Antibody substitutions against a DUF4926 domain-containing protein

The target was a DUF4926 domain-containing protein from Cyanophyceae, possibly a single domain of it: MKTPQLLDTIAIVKPISIDRLSLMESEYEFNGTLPVGLVGTIVNIHEHNREIDYLVEFADSDGCEFAIAYLQASEFITLQYELTAA

The starting antibody Fv (each chain numbered sequentially, with H: for heavy, L: for light and no prefix for target residues) was: VH: QVQLVQSGAEVKKPGASVKVSCKASGYTFTKFAINWMRQAPGQGLEWMGWIIPLVGYTTYADKFQGRVTFTLDTSISTAYMELSRLRSDDTAVYYCARPAGDFTSELGYWGQGTLVTVSS VL: DVVMTQSPLSLPVTLGQPASISCRSSQSLQEGPTVNFLHWYLQKPGQSPQLLIYLASNRASGVPDRFSGSGSGTDFTLKISRVEAEDVGVYYCMQNPEVTYTFGQGTKLEIK

Structure prediction before any mutation:
């Protein structure tokens, strides 16, 4: 099993509630969740007492970051791809 | 405008397989998981699983594990559900669906449904 | 596995009267202090399901304010303050706090 690393691209495998998010724009006003399959990037890794939390940044289709959250490895999968592997 | 358009009705014999397509438009196909559900005549909705289009990562409900396969063709923004070793109780309308948006996880966009009839 | 139980399964109602549908889950659907991963759908005759209420109490876009949802943890309620003819169909609750999704059995609402 590959350990998630800084700058890995990931997709979430469970909904992530708004209670766990820091939104980049305060005008997001409703209770909500990030959907399964939403893509983000690991931008920090924090280890404390054998627990590893991954700070993941989510961006819209224009590449503008709109949310960040701490996730555990069980809540996402890492994308491992080689462009030449087709 | 987001749309999910499914393939047409199918009639199959027991023991055969069926492959239902779900073509997405109006959004970036790889951004959201595609969920599959079914509904037998006169019965409730039953979740079959989902696939994450960006990576092809799949989750199947336990009931369907070993008989169902989700696949993709991202070049045409299309998801597929294949159910094998069909039985008469697999007769149902099959639906694809995706989450409503970036801040919603509930299934907000549904395909029109595909009737699969398994007749002896 | 999470089991979702709806009550009642059949709900005949007089036009203009209130209706109430219960959904119970075998496990808590609450995550954090405020979020409950419980949603309500309406499937009108001959149609695909449509989202009605998300995260227990939020109306989806275009849903009339006569629909409301409440509850937390394991017990949830959908209410219609005044039933109209267009409300006929089967109502489903659905949960998704983890990887898998589960629907309730459905409540068939019909006008008597």
């Amino acid at each position: 099993m590959k350990t998630p690393q800084l700058l890995d691209t990931i997709a979430i495998v469970k909904p992530i509630s708004i209670d766990r998010l820091s939104l980049m724009e305060s005008e997001y006003e409703f209770n909500g969740t990030l959907p399964v399959g939403l893509v983000g990037t690991i931008v920090n890794i924090h280890e404390h007492n054998r627990e590893i939390d991954y700070l993941v940044e989510f961006a819209d289709s224009d590449g503008c970051e709109f949310a960040i959250a701490y996730l555990q490895a069980s809540e996402f999968i890492t994308l491992q791809y080689e462009l030449t592997a087709a | 405008q987001v749309q999910l358009v499914q393939s047409g009705a199918e009639v199959k014999k027991p023991g055969a397989s069926v492959k239902v397509s779900c073509k997405a438009s109006g959004y970036t196909f790889t951004k959201f998981a595609i969920n599959w559900m079914r509904q037998a005549p006169g019965q409730g909705l039953e979740w079959m699983g989902w696939i994450i289009p960006l990576v092809g990562y799949t989750t199947y409900a336990d009931k369907f594990q070993g008989r169902v396969t989700f696949t993709l063709d991202t070049s045409i923004s299309t998801a597929y559900m294949e159910l094998s070793r069909l039985r008469s109780d697999d007769t149902a309308v099959y639906y694809c669906a995706r989450p409503a948006g970036d801040f919603t996880s509930e299934l907000g966009y549904w395909g029109q449904g595909t009737l699969v009839t398994v007749s002896s | 596995d999470v089991v979702m139980t709806q009550s009642p399964l059949s709900l005949p109602v007089t036009l203009g009267q209130p209706a109430s549908i219960s959904c119970r889950s075998s496990q808590s659907l609450q995550e954090g202090p405020t979020v409950n991963f419980l949603h309500w759908y309406l499937q009108k005759p001959g149609q695909s399901p449509q989202l009605l209420i998300y995260l227990a109490s939020n109306r989806a876009s275009g849903v009339p304010d006569r629909f409301s949802g409440s509850g937390s943890g394991t017990d949830f309620t959908l209410k219609i303050s005044r039933v109209e003819a267009e409300d006929v169909g089967v109502y489903y609750c659905m949960q998704n706090p983890e990887v898998t999704y589960t629907f309730g059995q459905g409540t068939k609402l019909e006008i008597k």

All structures and outcomes described here were predicted by computation, and none was measured in an experiment.

1. L:E31W ranked far worse than the starting design. The glutamate, in CDR-L1, had formed a salt bridge with K14 in a target loop. Tryptophan could not be placed reliably, so its contacts were unknown, but losing the charge pair and adding a bulky ring were both plausible costs.

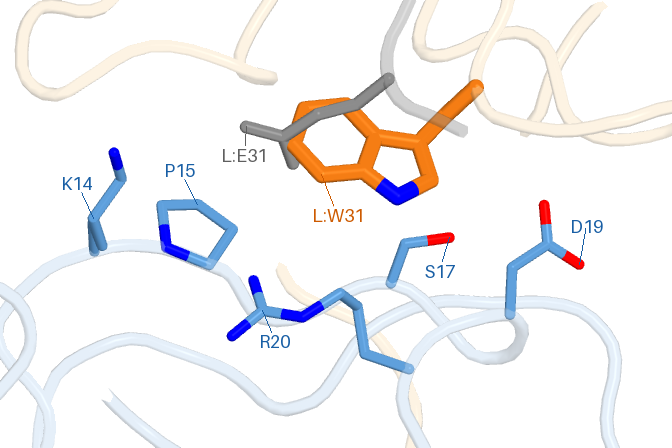
L:E31W near K14, S17 and R20, with the old side chain in gray, the new one in orange and target residues in blue. Only one of the repeated predictions is pictured each time, with dashes for its possible hydrogen bonds; some don't hold up in repeat predictions, and the text doesn't count them.

2. H:F103L was predicted to be neutral and was not kept. In CDR-H3, phenylalanine had rested against L23, Y28, L34 and F66. Leucine lay against F30 and F66 and preserved the backbone hydrogen bond to T33, suggesting that a smaller hydrophobic side chain could also serve this nonpolar patch.

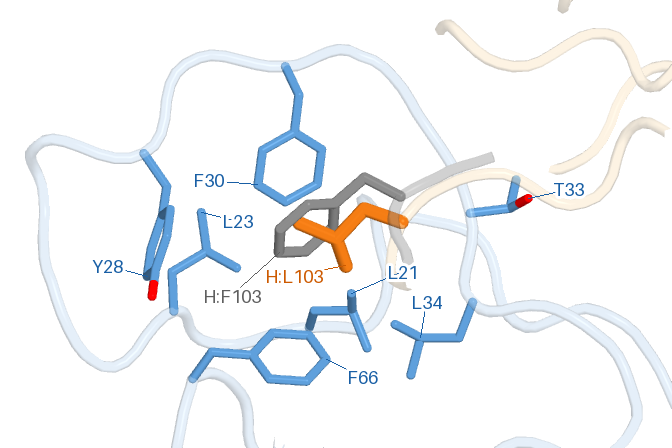
H:F103L among target residues L23, Y28, F30, L34 and F66.

3. With L:Y101F, the ranking hardly moved, and tyrosine stayed. This CDR-L3 residue had only grazed V36, and without its hydroxyl it made no lasting target contact. Elsewhere, L:E98 gained a salt bridge to K14 while H:F103 lost contact with L34, with no evident net effect.

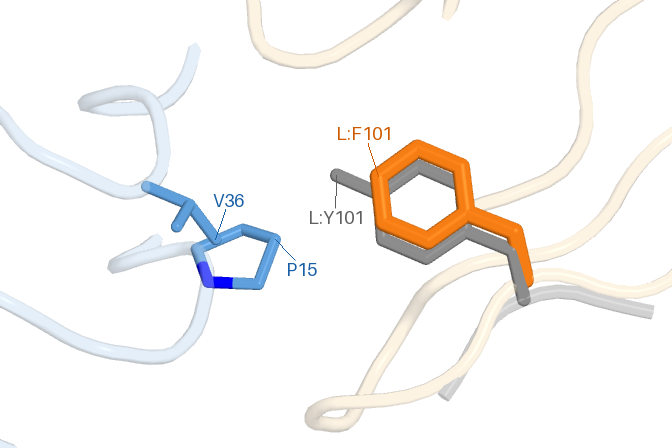
L:Y101F with target residues P15 and V36.

4. H:F103W left predicted affinity about the same and was set aside. Tryptophan retained L23, L34, F66 and the backbone bond to T33, exchanging Y28 for F30. Meanwhile, L:V35 gained a backbone hydrogen bond to D19 and H:L54 lost V39. The patch appeared to accept hydrophobic side chains of quite different sizes.

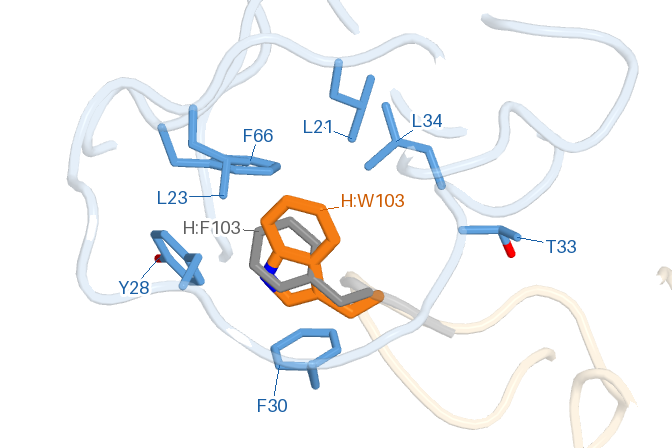
H:F103W amid target residues L23, Y28, F30, L34 and F66.

5. The L:L55D candidate ranked level with the working design, which remained the starting sequence. The CDR-L2 leucine had covered G32 and T33, whereas aspartate merely brushed N31. An L:E98 salt bridge to K14 appeared, while H:V55 lost I77 and H:F103 lost L34. Leucine's packing seemed dispensable, although the new charge pair might have compensated.

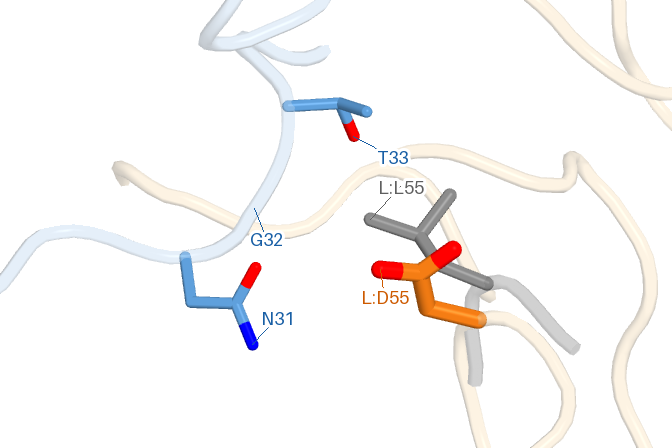
L:L55D beside target residues N31, G32 and T33.

6. H:D102Q made little difference to the modelled interaction and was not adopted. The CDR-H3 aspartate had skimmed T33, L34, P35 and L38. The longer, uncharged glutamine reached F66, while H:V55 lost I77. A negative charge was apparently unnecessary here.

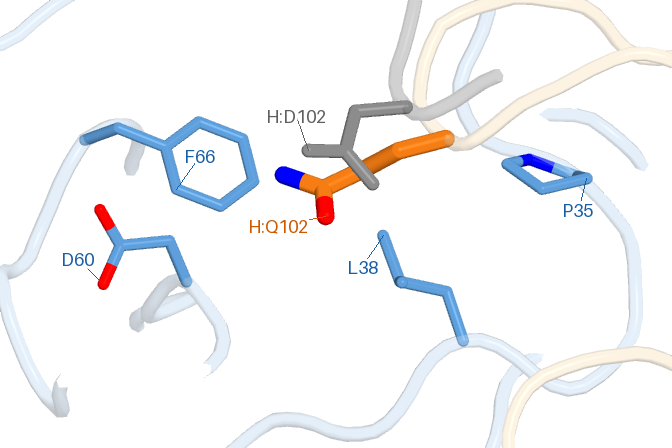
H:D102Q with target residues P35, L38, D60 and F66.

7. H:T104S was predicted to be beneficial and entered the working design. Both residues bonded to T33 backbone to backbone, so removing the methyl group left this CDR-H3 contact intact. Farther away, L:E31 gained a backbone hydrogen bond to S17, plus packing and a salt bridge with R20, while H:L54 lost V39 and H:V55 lost I77. The smaller residue may have let the antibody settle in a way that favored its light chain contacts.

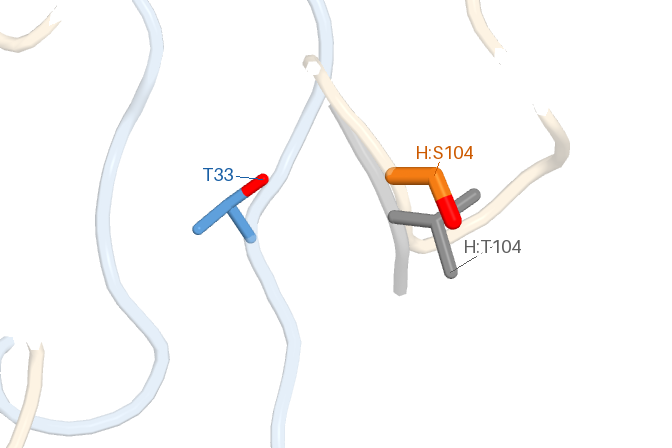
H:T104S beside target residue T33.

8. H:P53V ranked better than the working design and was carried forward. Neither proline nor valine at this CDR-H2 position touched the target consistently, although L:V99 gained contact with V13. Releasing proline's backbone constraint may have helped the loop, but the local contacts did not explain the gain.

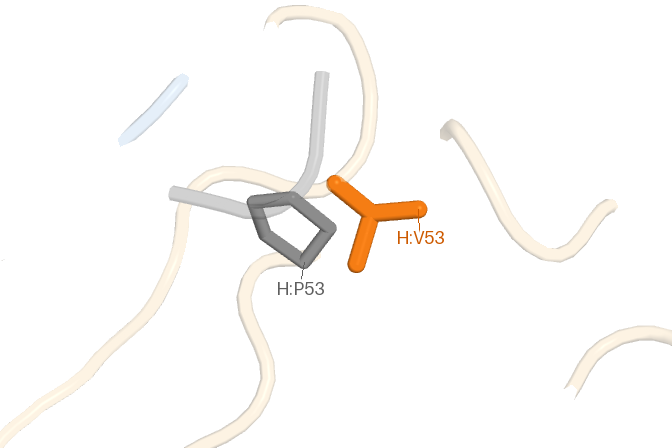
H:P53V, with no target residue near enough to be drawn.

9. With L:L55Y, the modelled interaction became far weaker, so leucine stayed. Tyrosine kept the packing against G32 and T33, added N31 and hydrogen-bonded to T33. However, L:E31 lost its backbone bond to S17, L:E98 lost K14 and L:V99 lost V13. Since the small aspartate had been tolerated earlier, the large ring may have displaced the light chain, gaining local contacts at the expense of others.

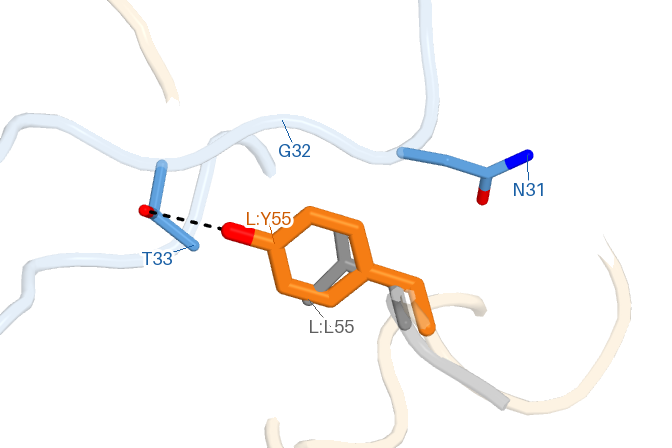
L:L55Y next to target residues N31, G32 and T33.

10. H:S105R was predicted to be strongly deleterious and was discarded. The CDR-H3 serine had nestled against P15 and hydrogen-bonded to T33 through both backbone and side chain. Arginine's position was too uncertain to interpret. A long, charged side chain probably could not fit where the small hydroxyl had sat.

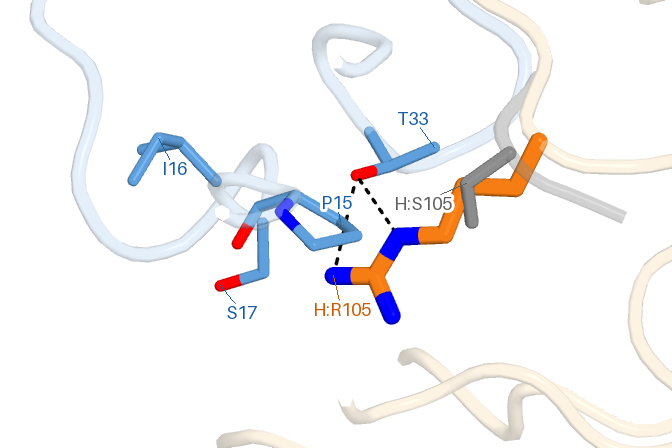
H:S105R among target residues P15, I16, S17 and T33.

11. Predicted affinity was higher with H:P99V, which joined the working design. By this stage the CDR-H3 proline made only glancing contact with P35, and valine did the same. The contacts offered no explanation, though a change in the loop's shape or flexibility was possible.

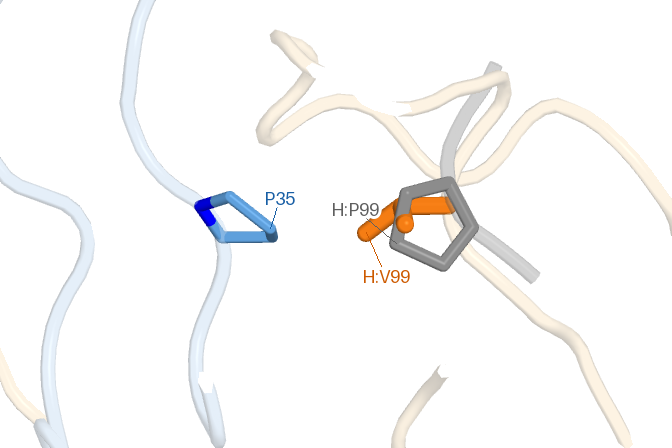
H:P99V near target residue P35.

12. L:V35Y ranked worse and was dropped. Valine in CDR-L1 had touched S17 and made a backbone hydrogen bond to D19. Tyrosine spread across S17, I18, D19 and N31 and bonded to the backbone of G32, but the D19 bond disappeared. So did the packing of L:E31 against S17 and the backbone bond from L:P97 to K14, suggesting that the added bulk disturbed an existing polar network.

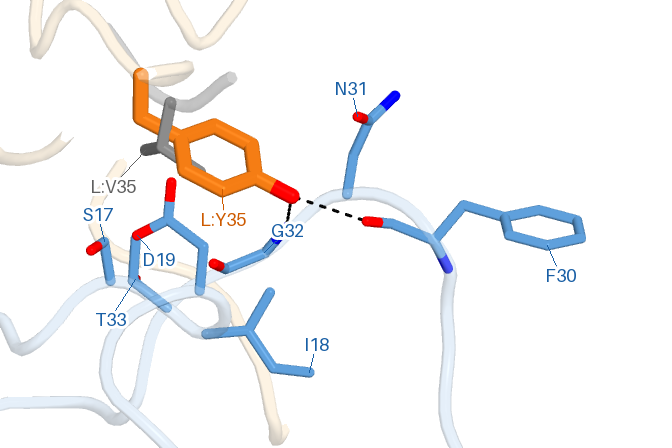
L:V35Y with target residues S17, I18, D19, N31 and G32.

13. The prediction for L:N58L was neutral, and asparagine was retained. This CDR-L2 substitution replaced a hydrogen bond to N31 with packing against the same residue. Either the two interactions were of similar value, or neither contributed much.

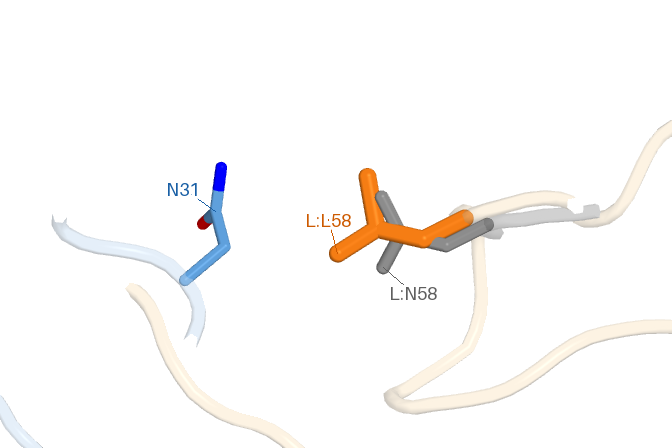
L:N58L beside target residue N31.

14. L:P33D ranked about the same as the working design and was not kept. The CDR-L1 proline had leaned against D19, whereas aspartate bonded to it through the backbone. L:E31 lost its backbone bond to S17. Placing an acid near D19 carried no clear penalty, perhaps because the contact did not involve the new carboxylate.

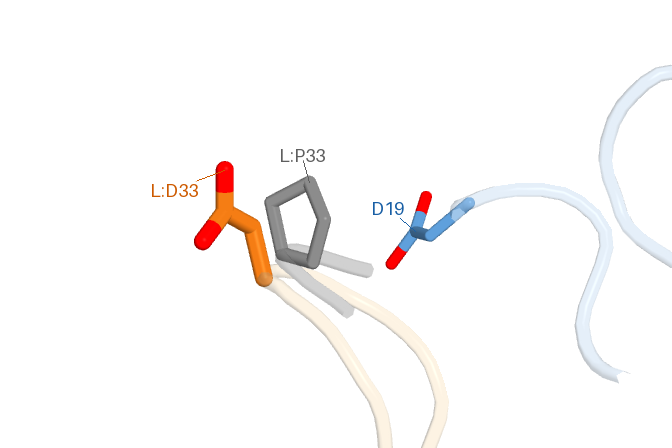
L:P33D near target residue D19.

15. Predicted affinity was essentially unchanged by L:Y101H, so tyrosine again remained. Histidine gave up the faint contact with V36 and formed no persistent replacement. Together with the phenylalanine candidate, this suggested that the position contributed little directly.

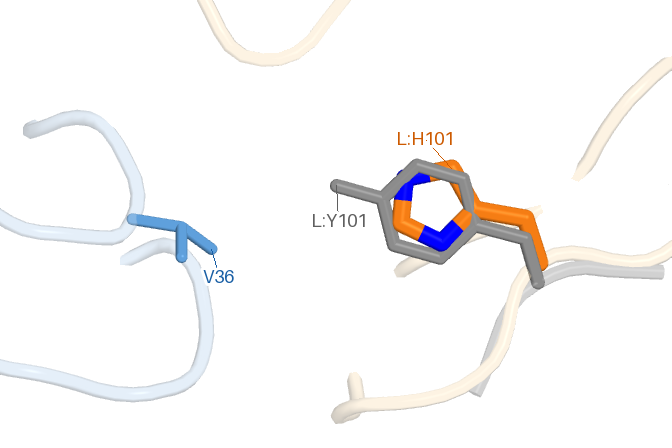
L:Y101H with target residue V36.

16. L:G32S weakened the modelled interaction and was rejected. Glycine in CDR-L1 had scarcely reached D19, while serine packed against it and formed a hydrogen bond. Next door, L:E31 lost hydrogen bonds with S17, though it also escaped the like charge of E75. Glycine may have allowed a backbone shape that positioned L:E31 well.

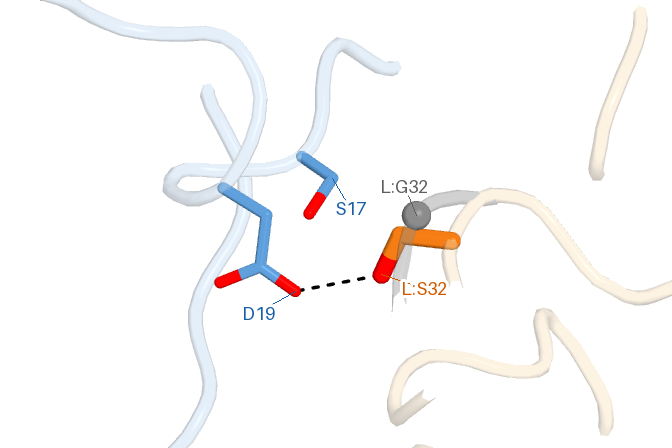
L:G32S alongside target residues S17 and D19.

The best design overall carried H:P53V+H:P99V+H:T104S and ranked far better than the start, with an interface predicted at moderate confidence. Its sequence was: VH: QVQLVQSGAEVKKPGASVKVSCKASGYTFTKFAINWMRQAPGQGLEWMGWIIVLVGYTTYADKFQGRVTFTLDTSISTAYMELSRLRSDDTAVYYCARVAGDFSSELGYWGQGTLVTVSS VL: DVVMTQSPLSLPVTLGQPASISCRSSQSLQEGPTVNFLHWYLQKPGQSPQLLIYLASNRASGVPDRFSGSGSGTDFTLKISRVEAEDVGVYYCMQNPEVTYTFGQGTKLEIK

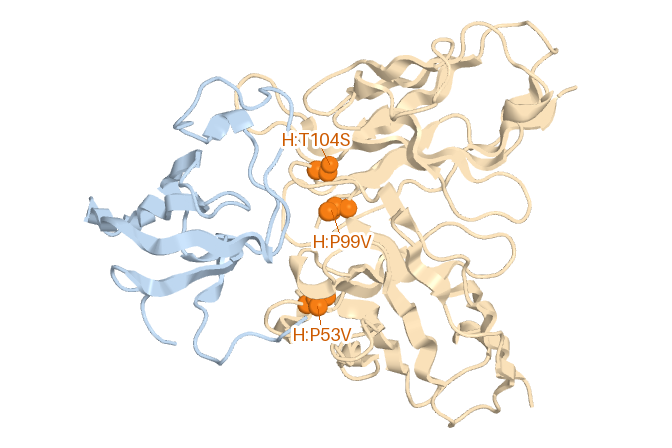
The whole final complex, with the target in pale blue, the binder in pale orange and side chains that differ from the start as orange spheres.

For this target, the predictions favored a CDR-H3 that held T33 through the backbones of H:F103, H:S104 and H:S105. H:103 suited a hydrophobic side chain facing F66 and its neighbors, with phenylalanine, leucine and tryptophan ranking alike, while small serines suited H:104 and H:105. Valine was preferred to proline at H:53 and H:99, probably for indirect reasons. H:W50, H:I52, H:L54, H:V55 and H:Y57 covered a nonpolar surface including V13, V36, I77, L79 and L83, although these binder positions were never varied.

On the light chain, the predictions favored an acidic L:E31 paired with K14 and R20 and bonded to S17, glycine at L:32, and hydrogen bonds to D19 from L:T34 and the compact L:V35. They argued against bulky replacements at L:31, L:35, L:55 and H:105, and against new local contacts that came at the cost of the network around K14, S17 and D19.